Minibinder variants against a Bacillota serine acetyltransferase

Target, serine acetyltransferase (possibly a single domain of it): MKLFKIINQEIRTNKKINITKKFYILLTTPSKQVIVLYRWAKCFHNNGHKKISTLLLNKIIKDFGSYISVKSQIGIDVSFRHVNGVVIGEGVKIGNRVTIYQQVTLGGRNLGDSAKGNYPIVNDGVTIFAGAKIIGPITIGENSVVGANSVVNRDVPANTVVAGIPAKIINRINKK

Starting design, a minibinder of 75 residues: SDEPEASVREAFRSLGPGFSPEEFERVAAKIRVMLEAKGYSEEEIEEFLAMFRYMRRILGNNAELLEEAVFALKQ

A model of the two together, with the target as the first chain:
Amino acid sequence: MKLFKIINQEIRTNKKINITKKFYILLTTPSKQVIVLYRWAKCFHNNGHKKISTLLLNKIIKDFGSYISVKSQIGIDVSFRHVNGVVIGEGVKIGNRVTIYQQVTLGGRNLGDSAKGNYPIVNDGVTIFAGAKIIGPITIGENSVVGANSVVNRDVPANTVVAGIPAKIINRINKK
Amino acid sequence: SDEPEASVREAFRSLGPGFSPEEFERVAAKIRVMLEAKGYSEEEIEEFLAMFRYMRRILGNNAELLEEAVFALKQ
Repeated sequence: MKLFKIINQEIRTNKKINITKKFYILLTTPSKQVIVLYRWAKCFHNNGHKKISTLLLNKIIKDFGSYISVKSQIGIDVSFRHVNGVVIGEGVKIGNRVTIYQQVTLGGRNLGDSAKGNYPIVNDGVTIFAGAKIIGPITIGENSVVGANSVVNRDVPANTVVAGIPAKIINRINKK
Repeated sequence: SDEPEASVREAFRSLGPGFSPEEFERVAAKIRVMLEAKGYSEEEIEEFLAMFRYMRRILGNNAELLEEAVFALKQ
């Protein structure tokens, strides 16, 4: 059913591969394992199987030291490079083709912020380097880059490099 | 009811806590019969069973949760 579709969408190859090879890839590719577990957990949660959902999310915590809320939204072709120590809070929205390095935090500024719409939005094609903290009701514009260990508390325009504590614009990305 | 689904549910219900690998594989065999009766292809059955075995690695030897997962996966 839908769970099989999730594996096939995340473990795409140019050639048809058997189920044993699909699971070998899943077990040996941490970024794909994290995203598959997250999407399965979301599927079980939305279909009333919350205990199974929790156990799948706990697997992400146990194996990778990362917390990803079932109430976040994560687009397609998202890559974790690497998977450890990532926190993605409730209400966070992540677009397509986003790359997230280790120790990145995406979360609200205050308790209850997701219920108030006060969560980060990360648009398509963004790269977030290791240790960056993206906090509060801000939008990271498409194709932008967040430098390592930056603290971002303001909107970032599209095609822009930000870095520092607090993060400031340090460059623009030219589209060709 | 005479559904192969009832046979699978009964197989899970007869498992005790900490059931053996042999007991687990006997349940997997009943799941295969259920899926065959519903007209699933051999490829679909193998994918289902592989996912079920992977779910066991996460859920552990919990018959109730494994039964819940099997019937959620079938949907």

The site was a mostly helical, hydrophobic face of the target, formed by Leu3, Phe4, Ile7, Ile19, Phe23, Leu27, Trp40 and Phe44 and running on to His49, Ile52, Leu55 and Leu56. The binder's third helix covered most of it, with Met51, Tyr54 and Met55 gathered around target Trp40, while its fourth helix met the His49 region and Leu3. Every structure and every verdict on binding here was computed, not measured. Each step made one edit to the working design, the best variant up to that point.

Step 1 was F48Y, at a third-helix phenylalanine that had no lasting contact with the target. With the binder so modified, its predicted affinity held steady. The tyrosine rested against target Met1, but a contact at the very end of the chain probably added little, and the edit was not kept.

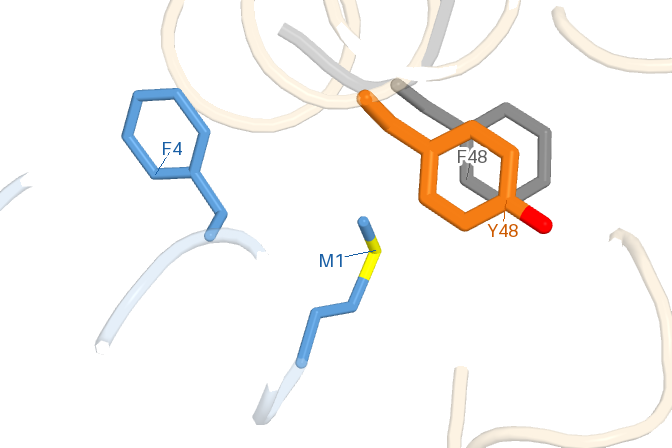
F48Y beside target Met1 and Phe4, with the old side chain in gray, the new one in orange and target residues in blue. In every panel, a dashed line is a polar contact in that particular model; a bond that most other predictions lack is treated as absent in the text.

Step 2, E46Y, replaced a third-helix glutamate that only grazed target Ile19. The prediction: no change in binding. Tyr46 lay against Ile19 and formed a hydrogen bond to target Thr20. These contacts may have been too exposed to water to count for much, and the binder kept Glu46.

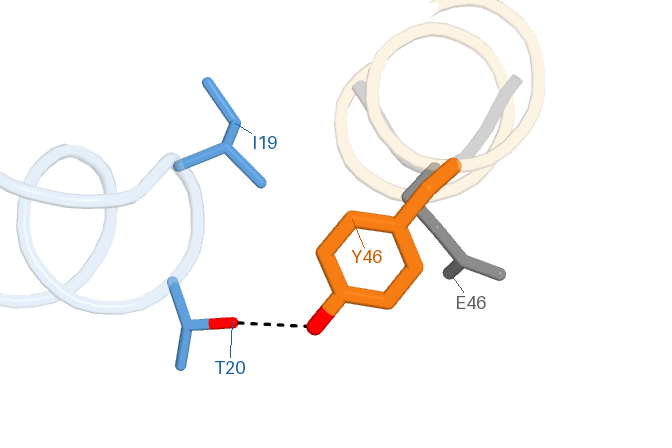
E46Y with target Ile19 and Thr20.

Step 3, E68F, fell in the fourth helix, where binder Glu68 hydrogen-bonded to target His49 and lay against both that histidine and Ile52. The predicted interface was worse than that of the working design. The phenylalanine met target Leu3 and Phe44 instead. Binder Met55 and Ala72 lost Phe44 and binder Leu65 lost target Lys51, although a few contacts formed elsewhere. The missing hydrogen bond and the disturbed packing could both have contributed, and the edit was dropped.

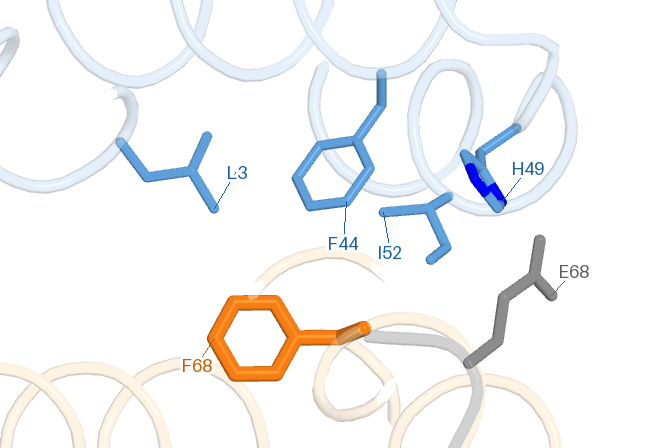
E68F with target Leu3, Phe44, His49 and Ile52.

Step 4, E68R, reversed the charge of the same glutamate, the partner of target His49 and Ile52. Afterward the binder was expected to hold the target more loosely than the working design did. The arginine only brushed those two residues, which suggested that a long polar side chain could not stand in for a carboxylate able to accept a hydrogen bond from histidine. Glu68 stayed.

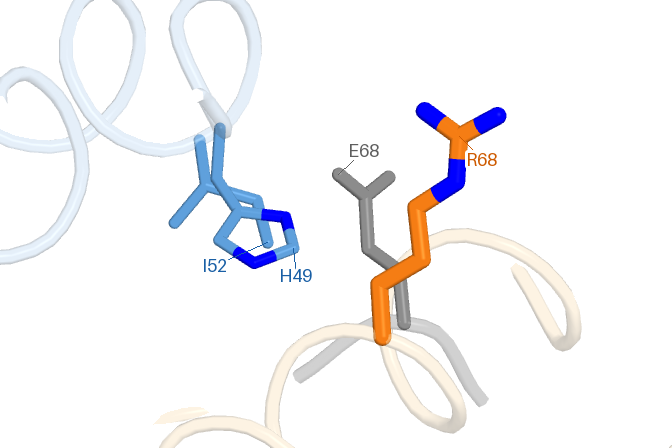
E68R with target His49 and Ile52.

Step 5, A50F, enlarged a third-helix alanine that sat against target Ile19 and Phe23. With this edit, the modelled association seemed to hold. The ring reached target Ile7, Phe23 and Leu27, and new contacts elsewhere included a salt bridge from binder Glu44 to target Lys5. However, binder Met51 and Tyr54 lost Phe23, and binder Glu47 lost target Phe4. Gains and losses apparently cancelled, and the alanine was retained.

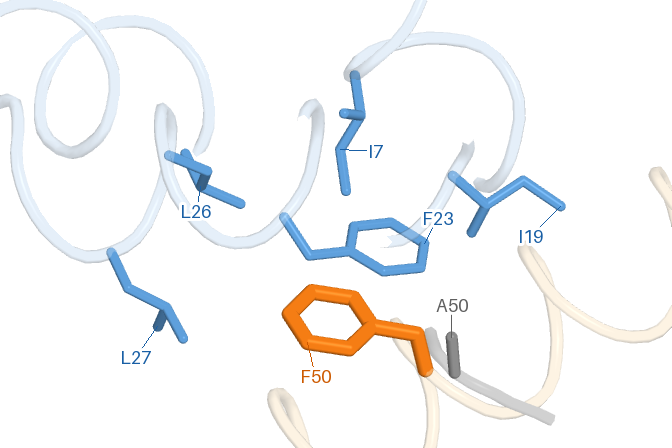
A50F among target Ile7, Ile19, Phe23, Leu26 and Leu27.

Step 6, E68S, put a short polar residue in place of the glutamate that reached target His49 and Ile52. In the model, binding moved downward relative to the working design. The serine hardly met either residue and was probably too short to keep the hydrogen bond. Binder Ala69 and Leu73 picked up target Phe44, while binder Met51 lost target Phe23. The edit was set aside.

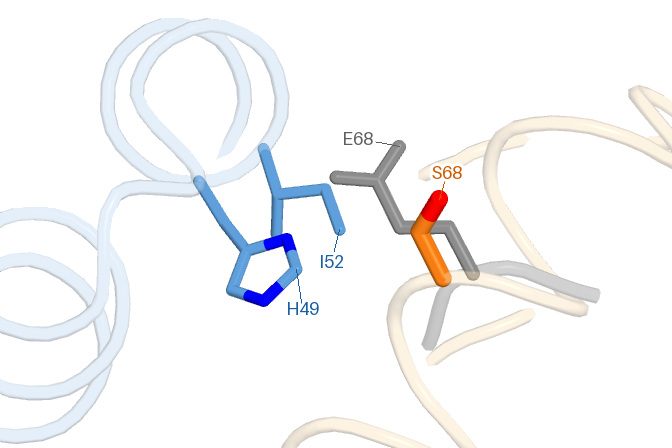
E68S with target His49 and Ile52.

Step 7, L65A, trimmed a fourth-helix leucine that leaned on target Lys51. The change left predicted affinity about where it had been. The alanine made only glancing contact with target Ile52 and Leu55, so the leucine's packing against a flexible lysine had likely been worth little. The working design kept Leu65.

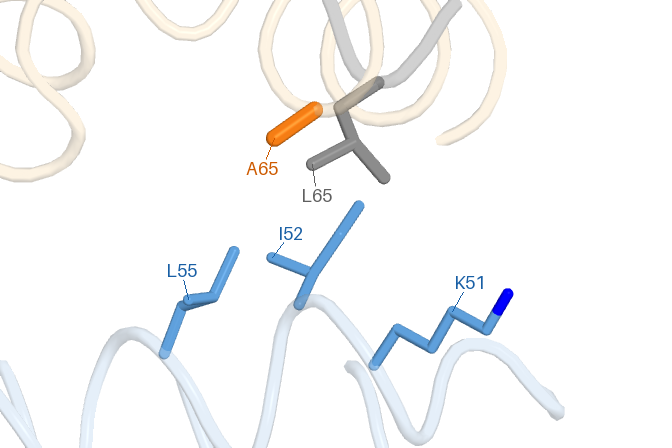
L65A with target Lys51, Ile52 and Leu55.

Step 8, A50S, added a hydroxyl to the binder alanine next to target Ile19 and Phe23. The computed result: much the same binding. The serine kept Phe23 alone and was not adopted. Since alanine, serine and phenylalanine all fared alike, this position appeared tolerant of both size and modest polarity.

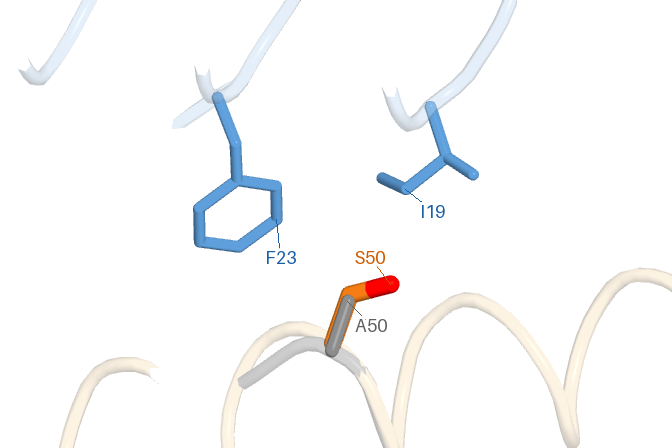
A50S with target Ile19 and Phe23.

Step 9, E43D, shortened a third-helix glutamate that had no consistent partner on the target. The predicted interface was about equal to that of the working design. Aspartate found no partner either, and with the charge preserved there was presumably little for the target to sense. Glu43 remained.

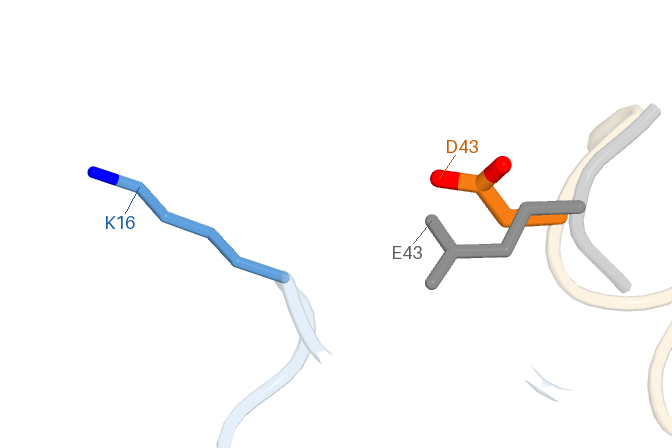
E43D with target Lys16.

Step 10, L59F, changed a third-helix leucine that touched target Leu55. After the edit, the binder was predicted to hold on about as tightly as the working design. Phe59 spanned target Ile52 and Leu55, and binder Leu65 also reached Leu55. Either hydrophobic side chain seemed adequate for this patch, and the leucine stayed.

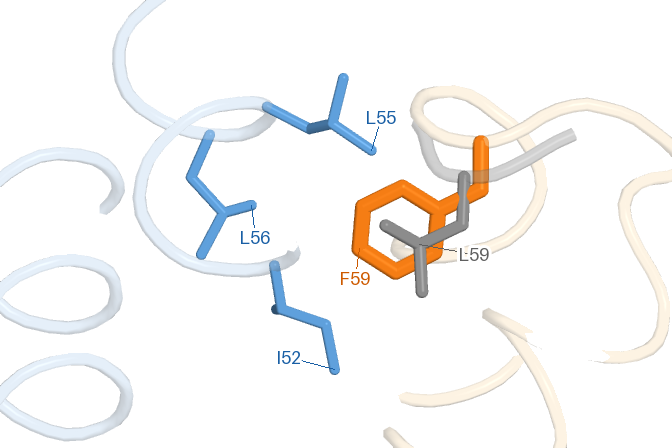
L59F with target Ile52, Leu55 and Leu56.

Step 11, E43W, placed a large aromatic ring where binder Glu43 had made no stable contact. Association with the target, as modelled, appeared unchanged. The tryptophan did not settle on the target either, probably because the position lay beyond the hydrophobic face, and it was not carried forward.

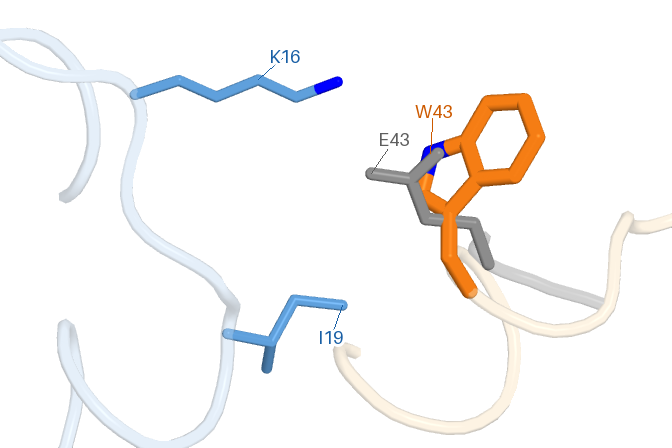
E43W with target Lys16 and Ile19.

Step 12, E47Y, replaced a third-helix glutamate that lay against target Phe4 and Ile19 and formed a salt bridge with target Lys22. Computed binding moved neither up nor down. The tyrosine contacted target Phe4, Ile7, Ile19 and Lys22 and hydrogen-bonded to Asn8 and Lys22, while binder Ala50 lost Ile19. The wider contact may only have repaid the lost salt bridge, and Glu47 was kept.

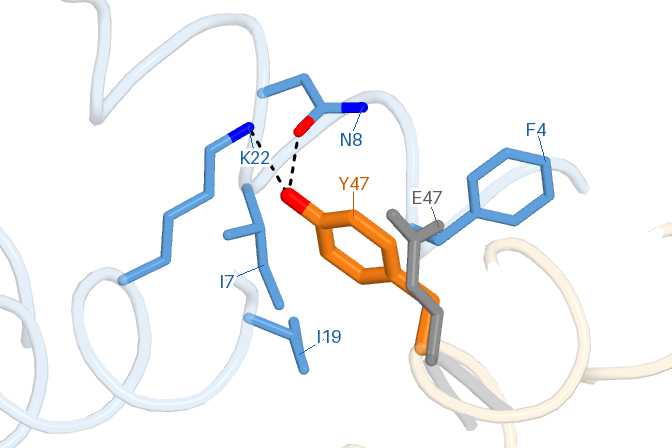
E47Y among target Phe4, Ile7, Asn8, Ile19 and Lys22.

Step 13, E68W, substituted tryptophan for the glutamate that bonded to target His49 and touched Ile52. With this modification, the binder's predicted affinity fell. The ring went to target Leu3 and Phe44, as phenylalanine had, and the binder shifted on the target. Binder Met55 and Ala72 again lost Phe44, and new contacts with target Met1 and Leu55 did not compensate. Aromatic, basic and small replacements had all given up the His49 hydrogen bond, making that the likeliest common cause. The edit was rejected.

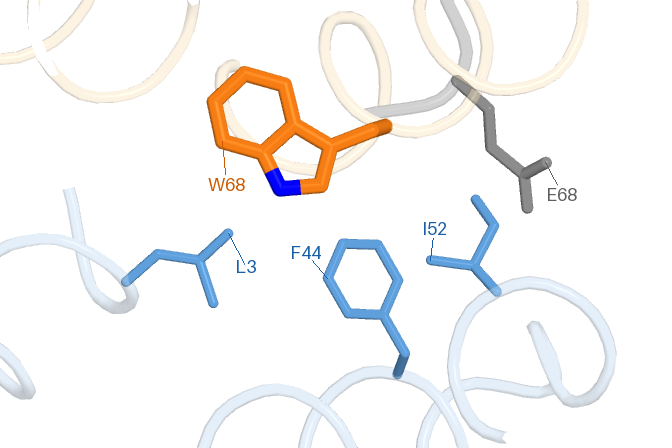
E68W with target Leu3, Phe44 and Ile52, the old binder superimposed on the new pose.

Step 14, M51I, changed the third-helix methionine surrounded by target Leu3, Phe4, Ile7, Phe23 and Trp40. The prediction: a better binder, which became the working design. Isoleucine touched the same residues, and binder Met55 gained target Leu56. The contacts alone did little to explain the result. A branched, less flexible side chain may have fitted this hydrophobic hollow while giving up less freedom on binding.

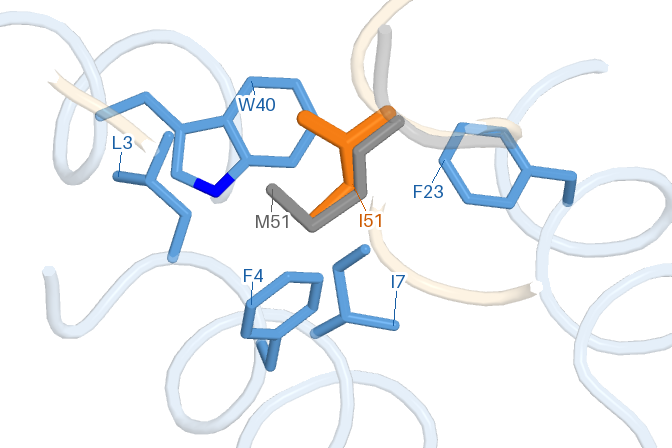
M51I among target Leu3, Phe4, Ile7, Phe23 and Trp40.

Step 15 added L73M to the design carrying Ile51, at a fourth-helix leucine that rested on target Leu3. The predicted interface was better than that of the working design, and this edit too was carried forward. Methionine kept the Leu3 contact, and the backbone of binder Ala72 gained a hydrogen bond to the backbone of target Met1. The unbranched side chain plausibly let the target's N-terminus settle against the end of the helix.

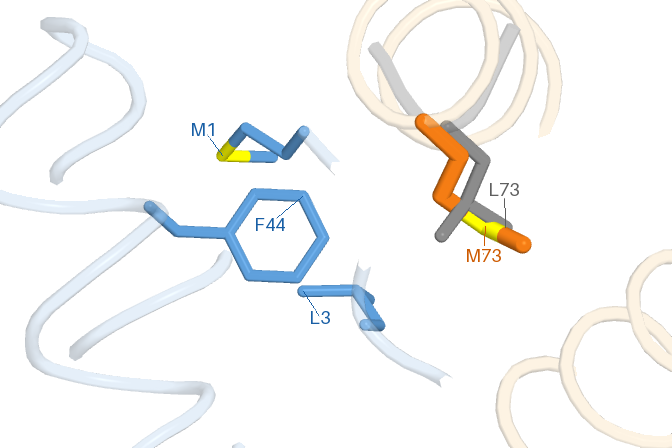
L73M with target Met1, Leu3 and Phe44.

Step 16, E47Q, removed the charge from binder Glu47, which in the current working design lay against target Phe4 only. The edited binder was expected to grip the target about as tightly as before. Glutamine touched target Phe4 and Ile19, while binder Leu65 lost target Lys51. As with tyrosine, the result implied that this position did not need a negative charge. The edit was not kept.

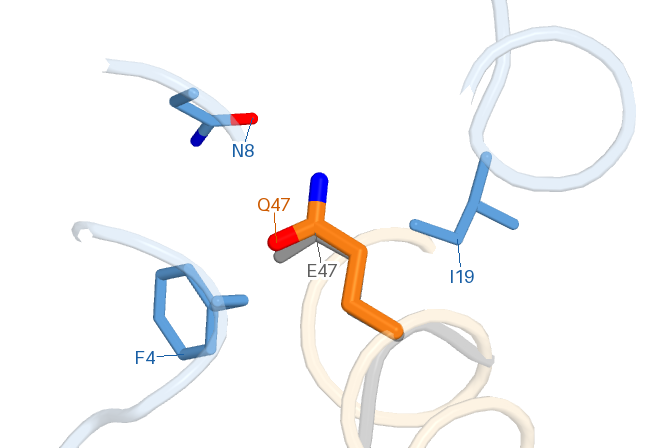
E47Q with target Phe4, Asn8 and Ile19.

The best design overall was M51I+L73M, which ranked far above the start in predicted binding and had a confidently modelled interface. That model also showed a salt bridge from binder Glu43 to target Lys16, a hydrogen bond from binder Tyr54 to target Gln33, and a backbone hydrogen bond between binder Gln75 and target Met1.

Its sequence: SDEPEASVREAFRSLGPGFSPEEFERVAAKIRVMLEAKGYSEEEIEEFLAIFRYMRRILGNNAELLEEAVFAMKQ

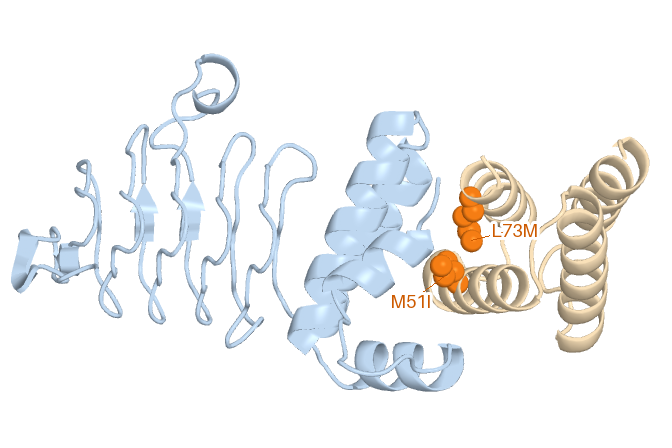
The whole final complex, with the target in pale blue, the binder in pale orange and the side chains changed by M51I+L73M as orange spheres.

The predictions favored a binder that laid a hydrophobic helix across this target and held target His49 with a polar contact. At binder position 51 they preferred isoleucine to methionine, facing target Leu3, Phe4, Ile7, Phe23 and Trp40. At position 73 they preferred methionine to leucine, against target Leu3 and beside the backbone bonds to Met1. At position 68 they favored glutamate over every alternative tried. Binder Tyr54, Met55, Ile58 and Ala72 supplied much of the remaining packing but were never varied, so their best side chains remained unknown, and position 59 accepted leucine or phenylalanine. The edits at binder positions 43, 46, 47, 48, 50 and 65 made little predicted difference, even when an aromatic ring added contacts, so extra bulk there offered no advantage. The change to avoid was trading binder Glu68 for an aromatic, basic or short side chain that gave up the hydrogen bond to target His49.